A helical minibinder against a DUF86 domain-containing protein

The starting design was a 63-residue minibinder that laid its first two helices against a largely helical face of its target, a DUF86 domain-containing protein. Every structure and effect described here came from computational prediction, and none was measured.

The target sequence: MNIDLEKIKQRVSDIIESIEEINKLTSMDEGEFWVDKRNIASLKYFLLQAIEALGSICVHICAKKLNRGVSSIGECIELLQKENIISLDLFVRLKKMIGFRNRLIHRYWEIDDKKVYEYAQKDLKDLYDFINEIKKLF

The starting binder: MDREFLEFLADNARDQGRTEEEFGEMIANMANMYEKSGDPEDPMTPEDIQFAMDYFKRLLAEQ

A model of the two together, with the target as the first chain:
């Protein structure tokens, strides 16, 4: 077994902790959310942290389980789907997530804060679905 | 909800030192998230929640 279980457990915990912090932010009244600019900044931070932890798990699986060095998270999730580690449905949702992550990092002038808020309201279960689909490797 | 997934989450929470209260809050928030999604794919039922909590309590008692 080449998988480092302690690393995986920590990254899974990092995802879950990020989700919990995001839930605190999105559970407040929406009007209140927008009053303090630190709320949207914190939301972006925890979203990025969760996606980076997911990416770290993906790269680890590709390297250790599939013996593949990869250059991007996008390449990783393609391999995971090809190897039937994740479903096609989850792969499609993760591609959207990776595109969103790329906008958070590289195209800040194009990012719409309301779309970030909507993503956080509607799509966080994709992170739990990811954990559920990869658990069989551990 | 897949019971093996609930066990995995409980095992992870135990390994990370979470209290019963912290795990319960996580499970409740997760259940709400899946309910709000409206996705029919595998909702978390009251029985699933109880299973997860009972499993976690047993993990803590066995330490």
């Amino acid at each position: 077994m080449n998988i480092d279980l302690e690393k995986i457990k920590q990254r899974v915990s990092d995802i879950i902790e990020s989700i919990e912090e995001i839930n605190k932010l999105t559970s407040m009244d929406e009007g209140e959310f927008w009053v303090d600019k630190r709320n949207i900044a914190s939301l972006k931070y925890f979203l990025l942290q969760a996606i980076e932890a997911l990416g770290s798990i993906c790269v680890h699986i590709c390297a250790k389980k599939l013996n593949r060095g990869v250059s991007s998270i996008g390449e990783c999730i393609e391999l995971l789907q090809k190897e039937n580690i994740i479903s096609l449905d989850l792969f499609v949702r993760l591609k959207k997530m990776i595109g969103f992550r790329n906008r958070l990092i590289h195209r800040y002038w194009e990012i719409d804060d309301k779309k970030v808020y909507e993503y956080a309201q509607k799509d966080l279960k994709d992170l739990y679905d990811f954990i559920n689909e990869i658990k069989k490797l551990f | 909800m897949d019971r093996e997934f609930l066990e995995f989450l409980a095992d992870n929470a135990r390994d990370q030192g979470r209290t019963e209260e912290e795990f319960g809050e996580m499970i409740a928030n997760m259940a709400n998230m899946y309910e709000k999604s409206g996705d029919p794919e595998d909702p978390m039922t009251p029985e699933d929640i109880q299973f997860a909590m009972d499993y976690f309590k047993r993990l803590l008692a066995e330490q």

On binder helix 1, F5 and F8 covered a patch formed by target V12, Y128, I131, N132, K135 and F138, while binder N12 and Q16 lay against target V12 and S13. On helix 2, M26 met target I16 and E20, and binder M30, M33, Y34 and S37 gathered around target L124, K125 and Y128. Salt bridges joined binder D2, D15, R18 and D39 to target K135, K9, E20 and K125, respectively. Each variant was built on, and compared with, the best design so far, called the baseline. Substitutions always refer to the binder.

1. R18H+M33W ranked lower than the starting design. In the binder loop, histidine gave up the salt bridge that R18 had made with target E20. On helix 2, tryptophan hydrogen-bonded to target N23 and reached Q121 and K122 but left K125, while binder F5 lost touch with target Y128. Either the missing charge pair or the bulky ring could have been responsible.

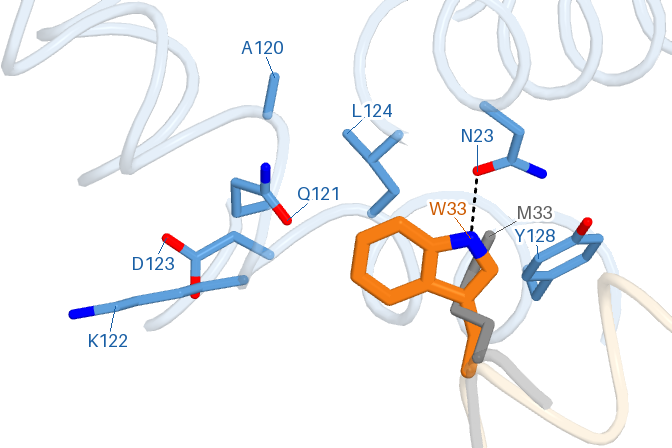
M33W, with the old side chain in gray, the new one in orange, and target residues including N23, Q121, L124 and Y128 in blue. Throughout, dashed lines are the polar contacts of just the one model drawn; the text goes by what most predictions agree on, which may be fewer bonds.

2. E25Q left the predicted affinity essentially unchanged. This helix 2 glutamate had no lasting contact with the target, and the glutamine only grazed target E20. The charge there seemed to matter little, and the substitution was not kept.

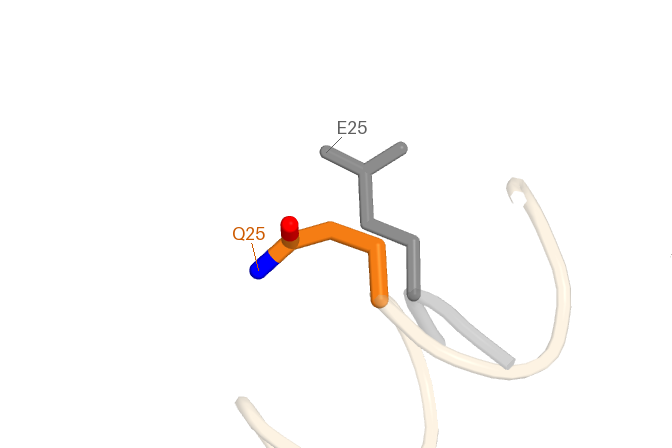
E25Q, with no target residue near enough to be drawn.

3. D15E was disfavored by the calculation. On helix 1, both acids formed a salt bridge with target K9, and the longer glutamate also rested against that lysine. The contacts did not explain the decline.

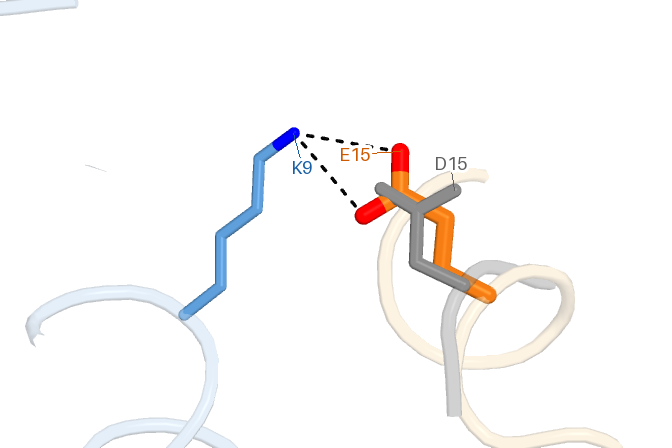
D15E beside target K9.

4. With F5Y+F8Y, predicted affinity decreased sharply, and the binder could no longer be placed reliably. Both helix 1 phenylalanines had leaned on target I131 and K135, with binder F5 also meeting target Y128 and N132, and binder F8 meeting target V12 and F138. Burying a hydroxyl in such a largely nonpolar patch may have been costly, though neither substitution was tested alone.

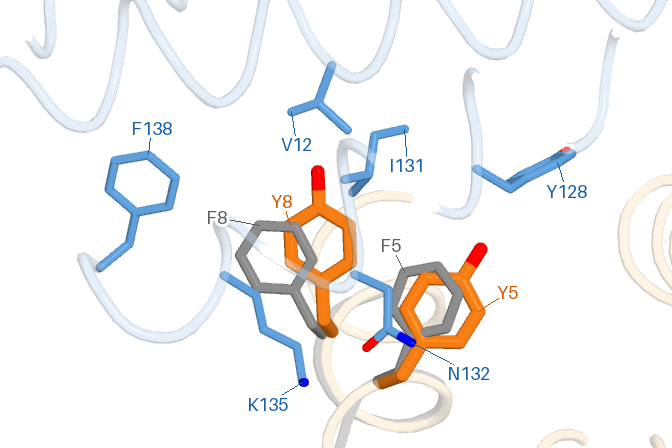
F5Y+F8Y laid onto the baseline pose, with target V12, Y128, I131, N132, K135 and F138.

5. E4N+K36F ranked below the baseline. Before and after, position 4 on helix 1 only brushed target K135, and position 36 on helix 2 only brushed target Q121. The new aromatic ring found nothing more to hold, and these faint contacts offered no clear reason for the loss.

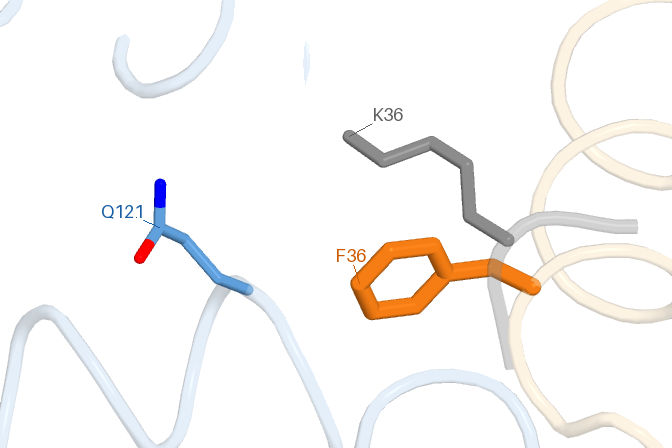
K36F near target Q121.

6. S37Q ranked about level with the baseline. The helix 2 serine had rested against target K125. Glutamine kept that contact, reached target K122, and hydrogen-bonded to the target backbone at Q121, L124 and K125. However, binder D39 lost its salt bridge to target K125, which may have offset the gains. The starting design remained the baseline.

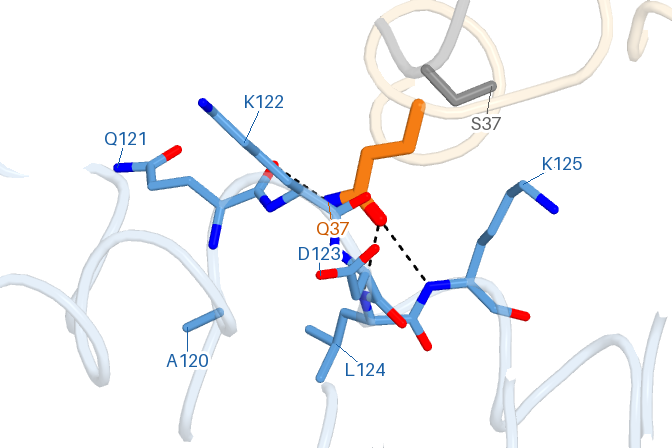
S37Q with target residues A120 through K125.

7. The calculation was indifferent to G38A. Neither glycine nor alanine at this loop position made a persistent contact with the target. The added methyl group appeared to be tolerated without contributing anything, and glycine stayed.

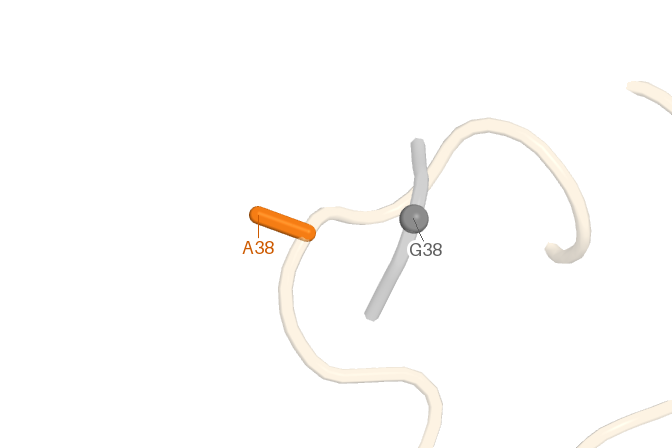
G38A, with no target residue within drawing distance.

8. N29T+S37Q increased the predicted affinity and became the baseline. On helix 2, N29 had only skimmed target N23, whereas threonine settled against both E20 and N23. Binder Q37 nestled along target Q121, K122, L124 and K125, hydrogen-bonding to the backbone of A120, Q121, D123, L124 and K125. Binder D15 gained packing against target K9, while binder D39 again lost its salt bridge. Since S37Q alone had been neutral, the threonine appeared to make the difference, either through its own packing or in cooperation with the glutamine.

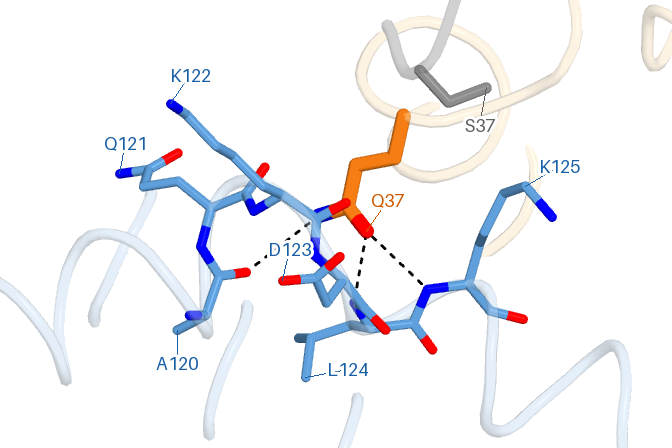
S37Q in this variant, alongside target A120 through K125.

9. L9Q+M33F ranked far lower than the new baseline and yielded no dependable binding arrangement. L9 on helix 1 had made only glancing contact with target I16 and I131, while binder M33 had sat among target I19, L124, K125 and Y128. A polar glutamine might have disturbed the binder's own hydrophobic packing, or a rigid ring might have fitted poorly at position 33. The pair did not separate these possibilities.

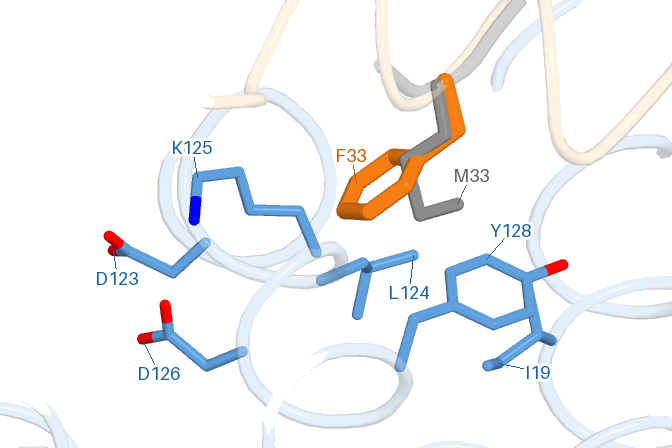
M33F laid onto the baseline pose, with target residues including I19, L124, K125 and Y128.

10. M26Q made no appreciable difference to predicted affinity and was not carried forward. The helix 2 methionine had touched target I16 and E20, and glutamine retained only I16. Binder N12 also lost its hydrogen bond to the backbone of target K9. Position 26 apparently tolerated a polar side chain of similar length.

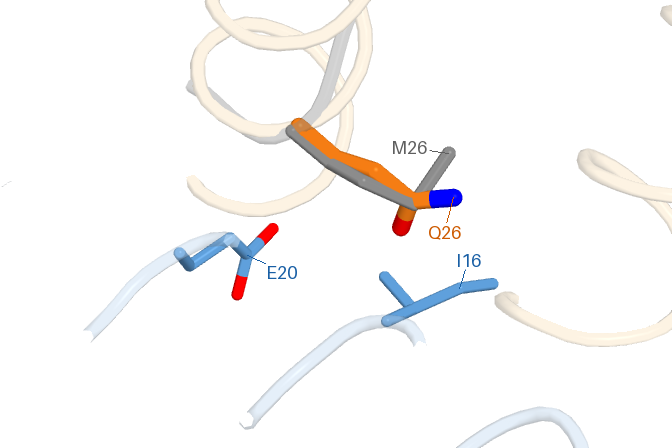
M26Q with target I16 and E20.

11. The calculation strongly disfavored N12D, leaving the binder's position uncertain. On helix 1, the asparagine had lain against target V12 and hydrogen-bonded to the backbone of target K9. Aspartate has nearly the same shape but is charged and lacks the amide donor. Because that hydrogen bond had vanished without penalty in the M26Q variant, placing a negative charge against the target's valine and backbone seemed the likelier problem.

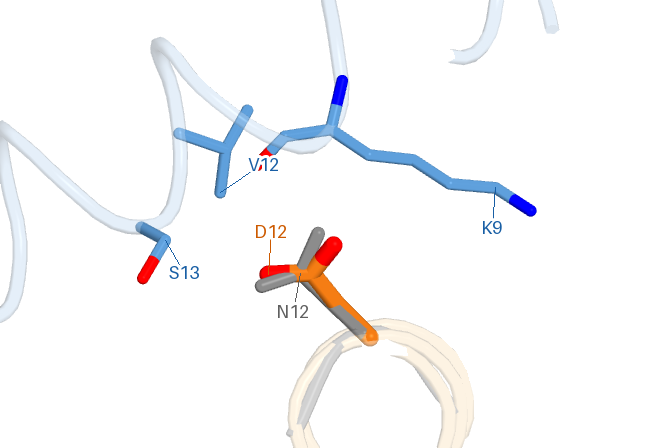
N12D superimposed on the baseline pose, with target K9, V12 and S13.

12. For E4D+M33R, predicted affinity fell steeply, and no trustworthy complex emerged. Binder E4 had been at the fringe of target K135, and aspartate preserved its charge. Arginine at position 33, however, brought a positive charge to a site lined by target I19, L124 and Y128 and flanked by K125. That made it the more plausible cause, although it was not tested alone.

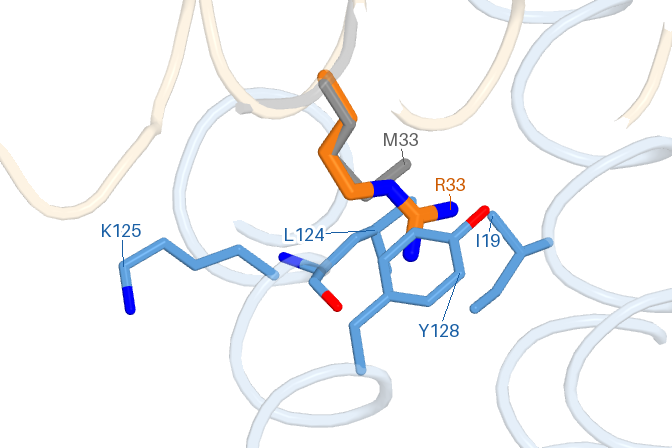
M33R laid onto the baseline pose, with target I19, L124, K125 and Y128.

13. F8L+Q37M ranked far below the baseline, with no reliable placement on the target. Leucine offered less surface than the F8 ring had spread across target V12, I131, K135 and F138. Methionine lacked the amide suited to bonding with the target backbone between A120 and K125. Either loss, or both together, could have undone the interface.

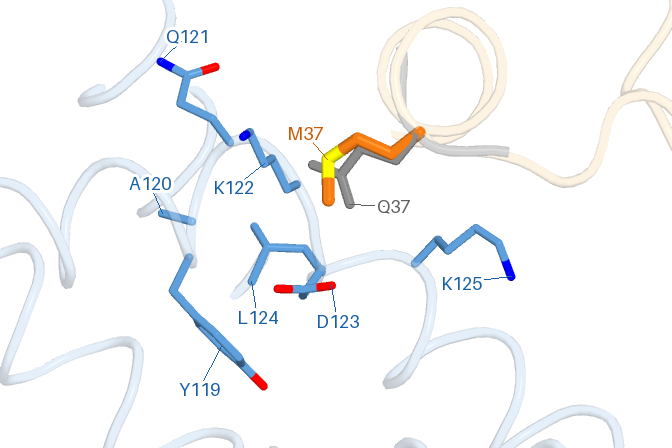
Q37M superimposed on the baseline pose, with target Y119 through K125.

14. F8Y+N12I was heavily disfavored by the calculation. Tyrosine kept target I131 and K135 but lost V12 and F138. Isoleucine touched target K9, but without the asparagine's backbone hydrogen bond or its contact with target V12, and binder D15 no longer nestled against target K9. Helix 1 thus seemed to have loosened its hold around target V12, though the share of each substitution remained unknown.

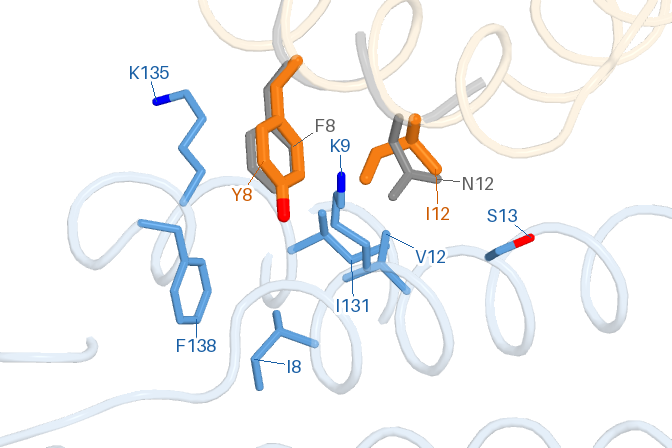
F8Y+N12I with target residues including K9, V12, I131, K135 and F138.

15. M33V ranked far higher and became the baseline. The shorter, branched valine kept target L124, K125 and Y128 but gave up I19, which binder T29 now contacted. Binder M26 gained a backbone hydrogen bond with target E20, and binder N12 exchanged its hydrogen bond to target K9 for packing against that residue. A compact hydrophobic side chain may have let helix 2 seat more snugly, consistent with the poorer rankings of the paired variants that carried tryptophan, phenylalanine or arginine here.

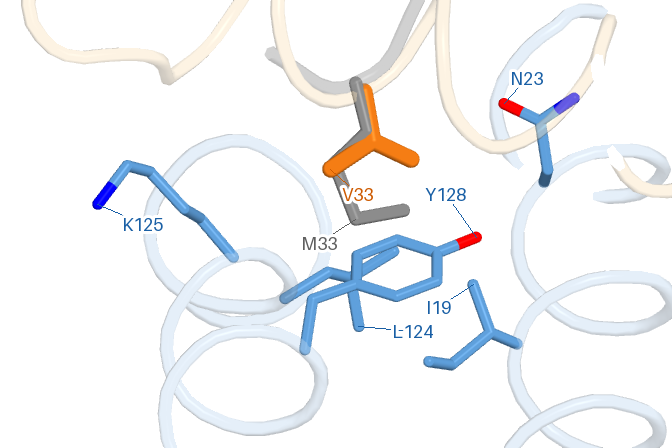
M33V with target I19, N23, L124, K125 and Y128.

16. L9A greatly decreased the predicted affinity, and the binder had no well-defined position on the target. The leucine's slight contacts with target I16 and I131 hardly accounted for so large an effect. It may instead have braced helix 1 against the rest of the binder, a role that would also fit the earlier result for the variant containing L9Q.

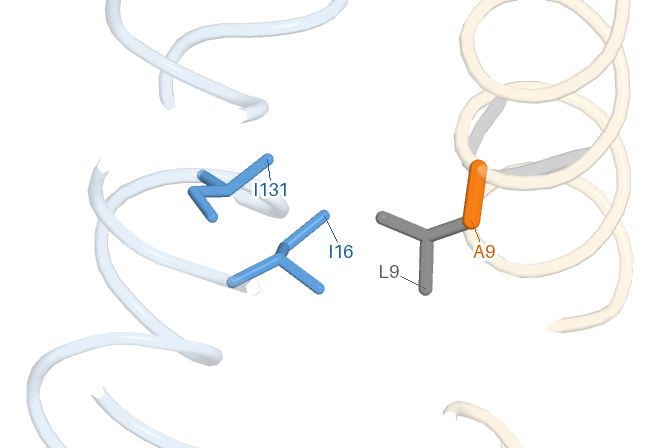
L9A laid onto the baseline pose, with target I16 and I131.

The best design overall carried N29T+M33V+S37Q. It ranked far higher than the start, and its interface was predicted with confidence.

Its sequence: MDREFLEFLADNARDQGRTEEEFGEMIATMANVYEKQGDPEDPMTPEDIQFAMDYFKRLLAEQ

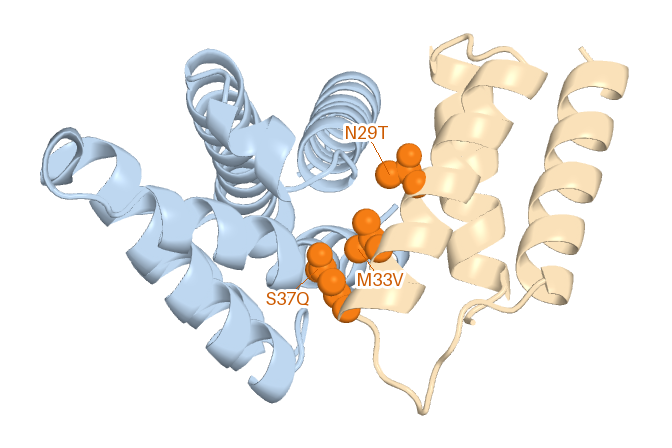
The whole final complex, with the target in pale blue, the binder in pale orange, and the side chains of N29T+M33V+S37Q as orange spheres.

On helix 1, the predictions favored keeping F5 and F8 against the nonpolar patch around target I131, with binder L9 as their likely support. They also favored a neutral asparagine at binder position 12, beside target V12, and aspartate over glutamate at position 15, facing target K9. The salt bridges from binder D2 and R18 to target K135 and E20 persisted in the best design.

On helix 2, the clearest preference was for a compact valine at position 33, against target L124, K125 and Y128. Binder T29, facing target I19, E20 and N23, was favored together with binder Q37, which reached the target backbone from A120 to K125. Binder M30 and Y34 covered target Y128, and binder N32 and Y34 hydrogen-bonded to target N23 and D129, although these positions were never varied.

The predictions argued against a negative charge at binder position 12 and against shrinking L9 to alanine. Less directly, through paired substitutions, they also discouraged replacing the helix 1 phenylalanines and putting bulky or charged side chains at position 33.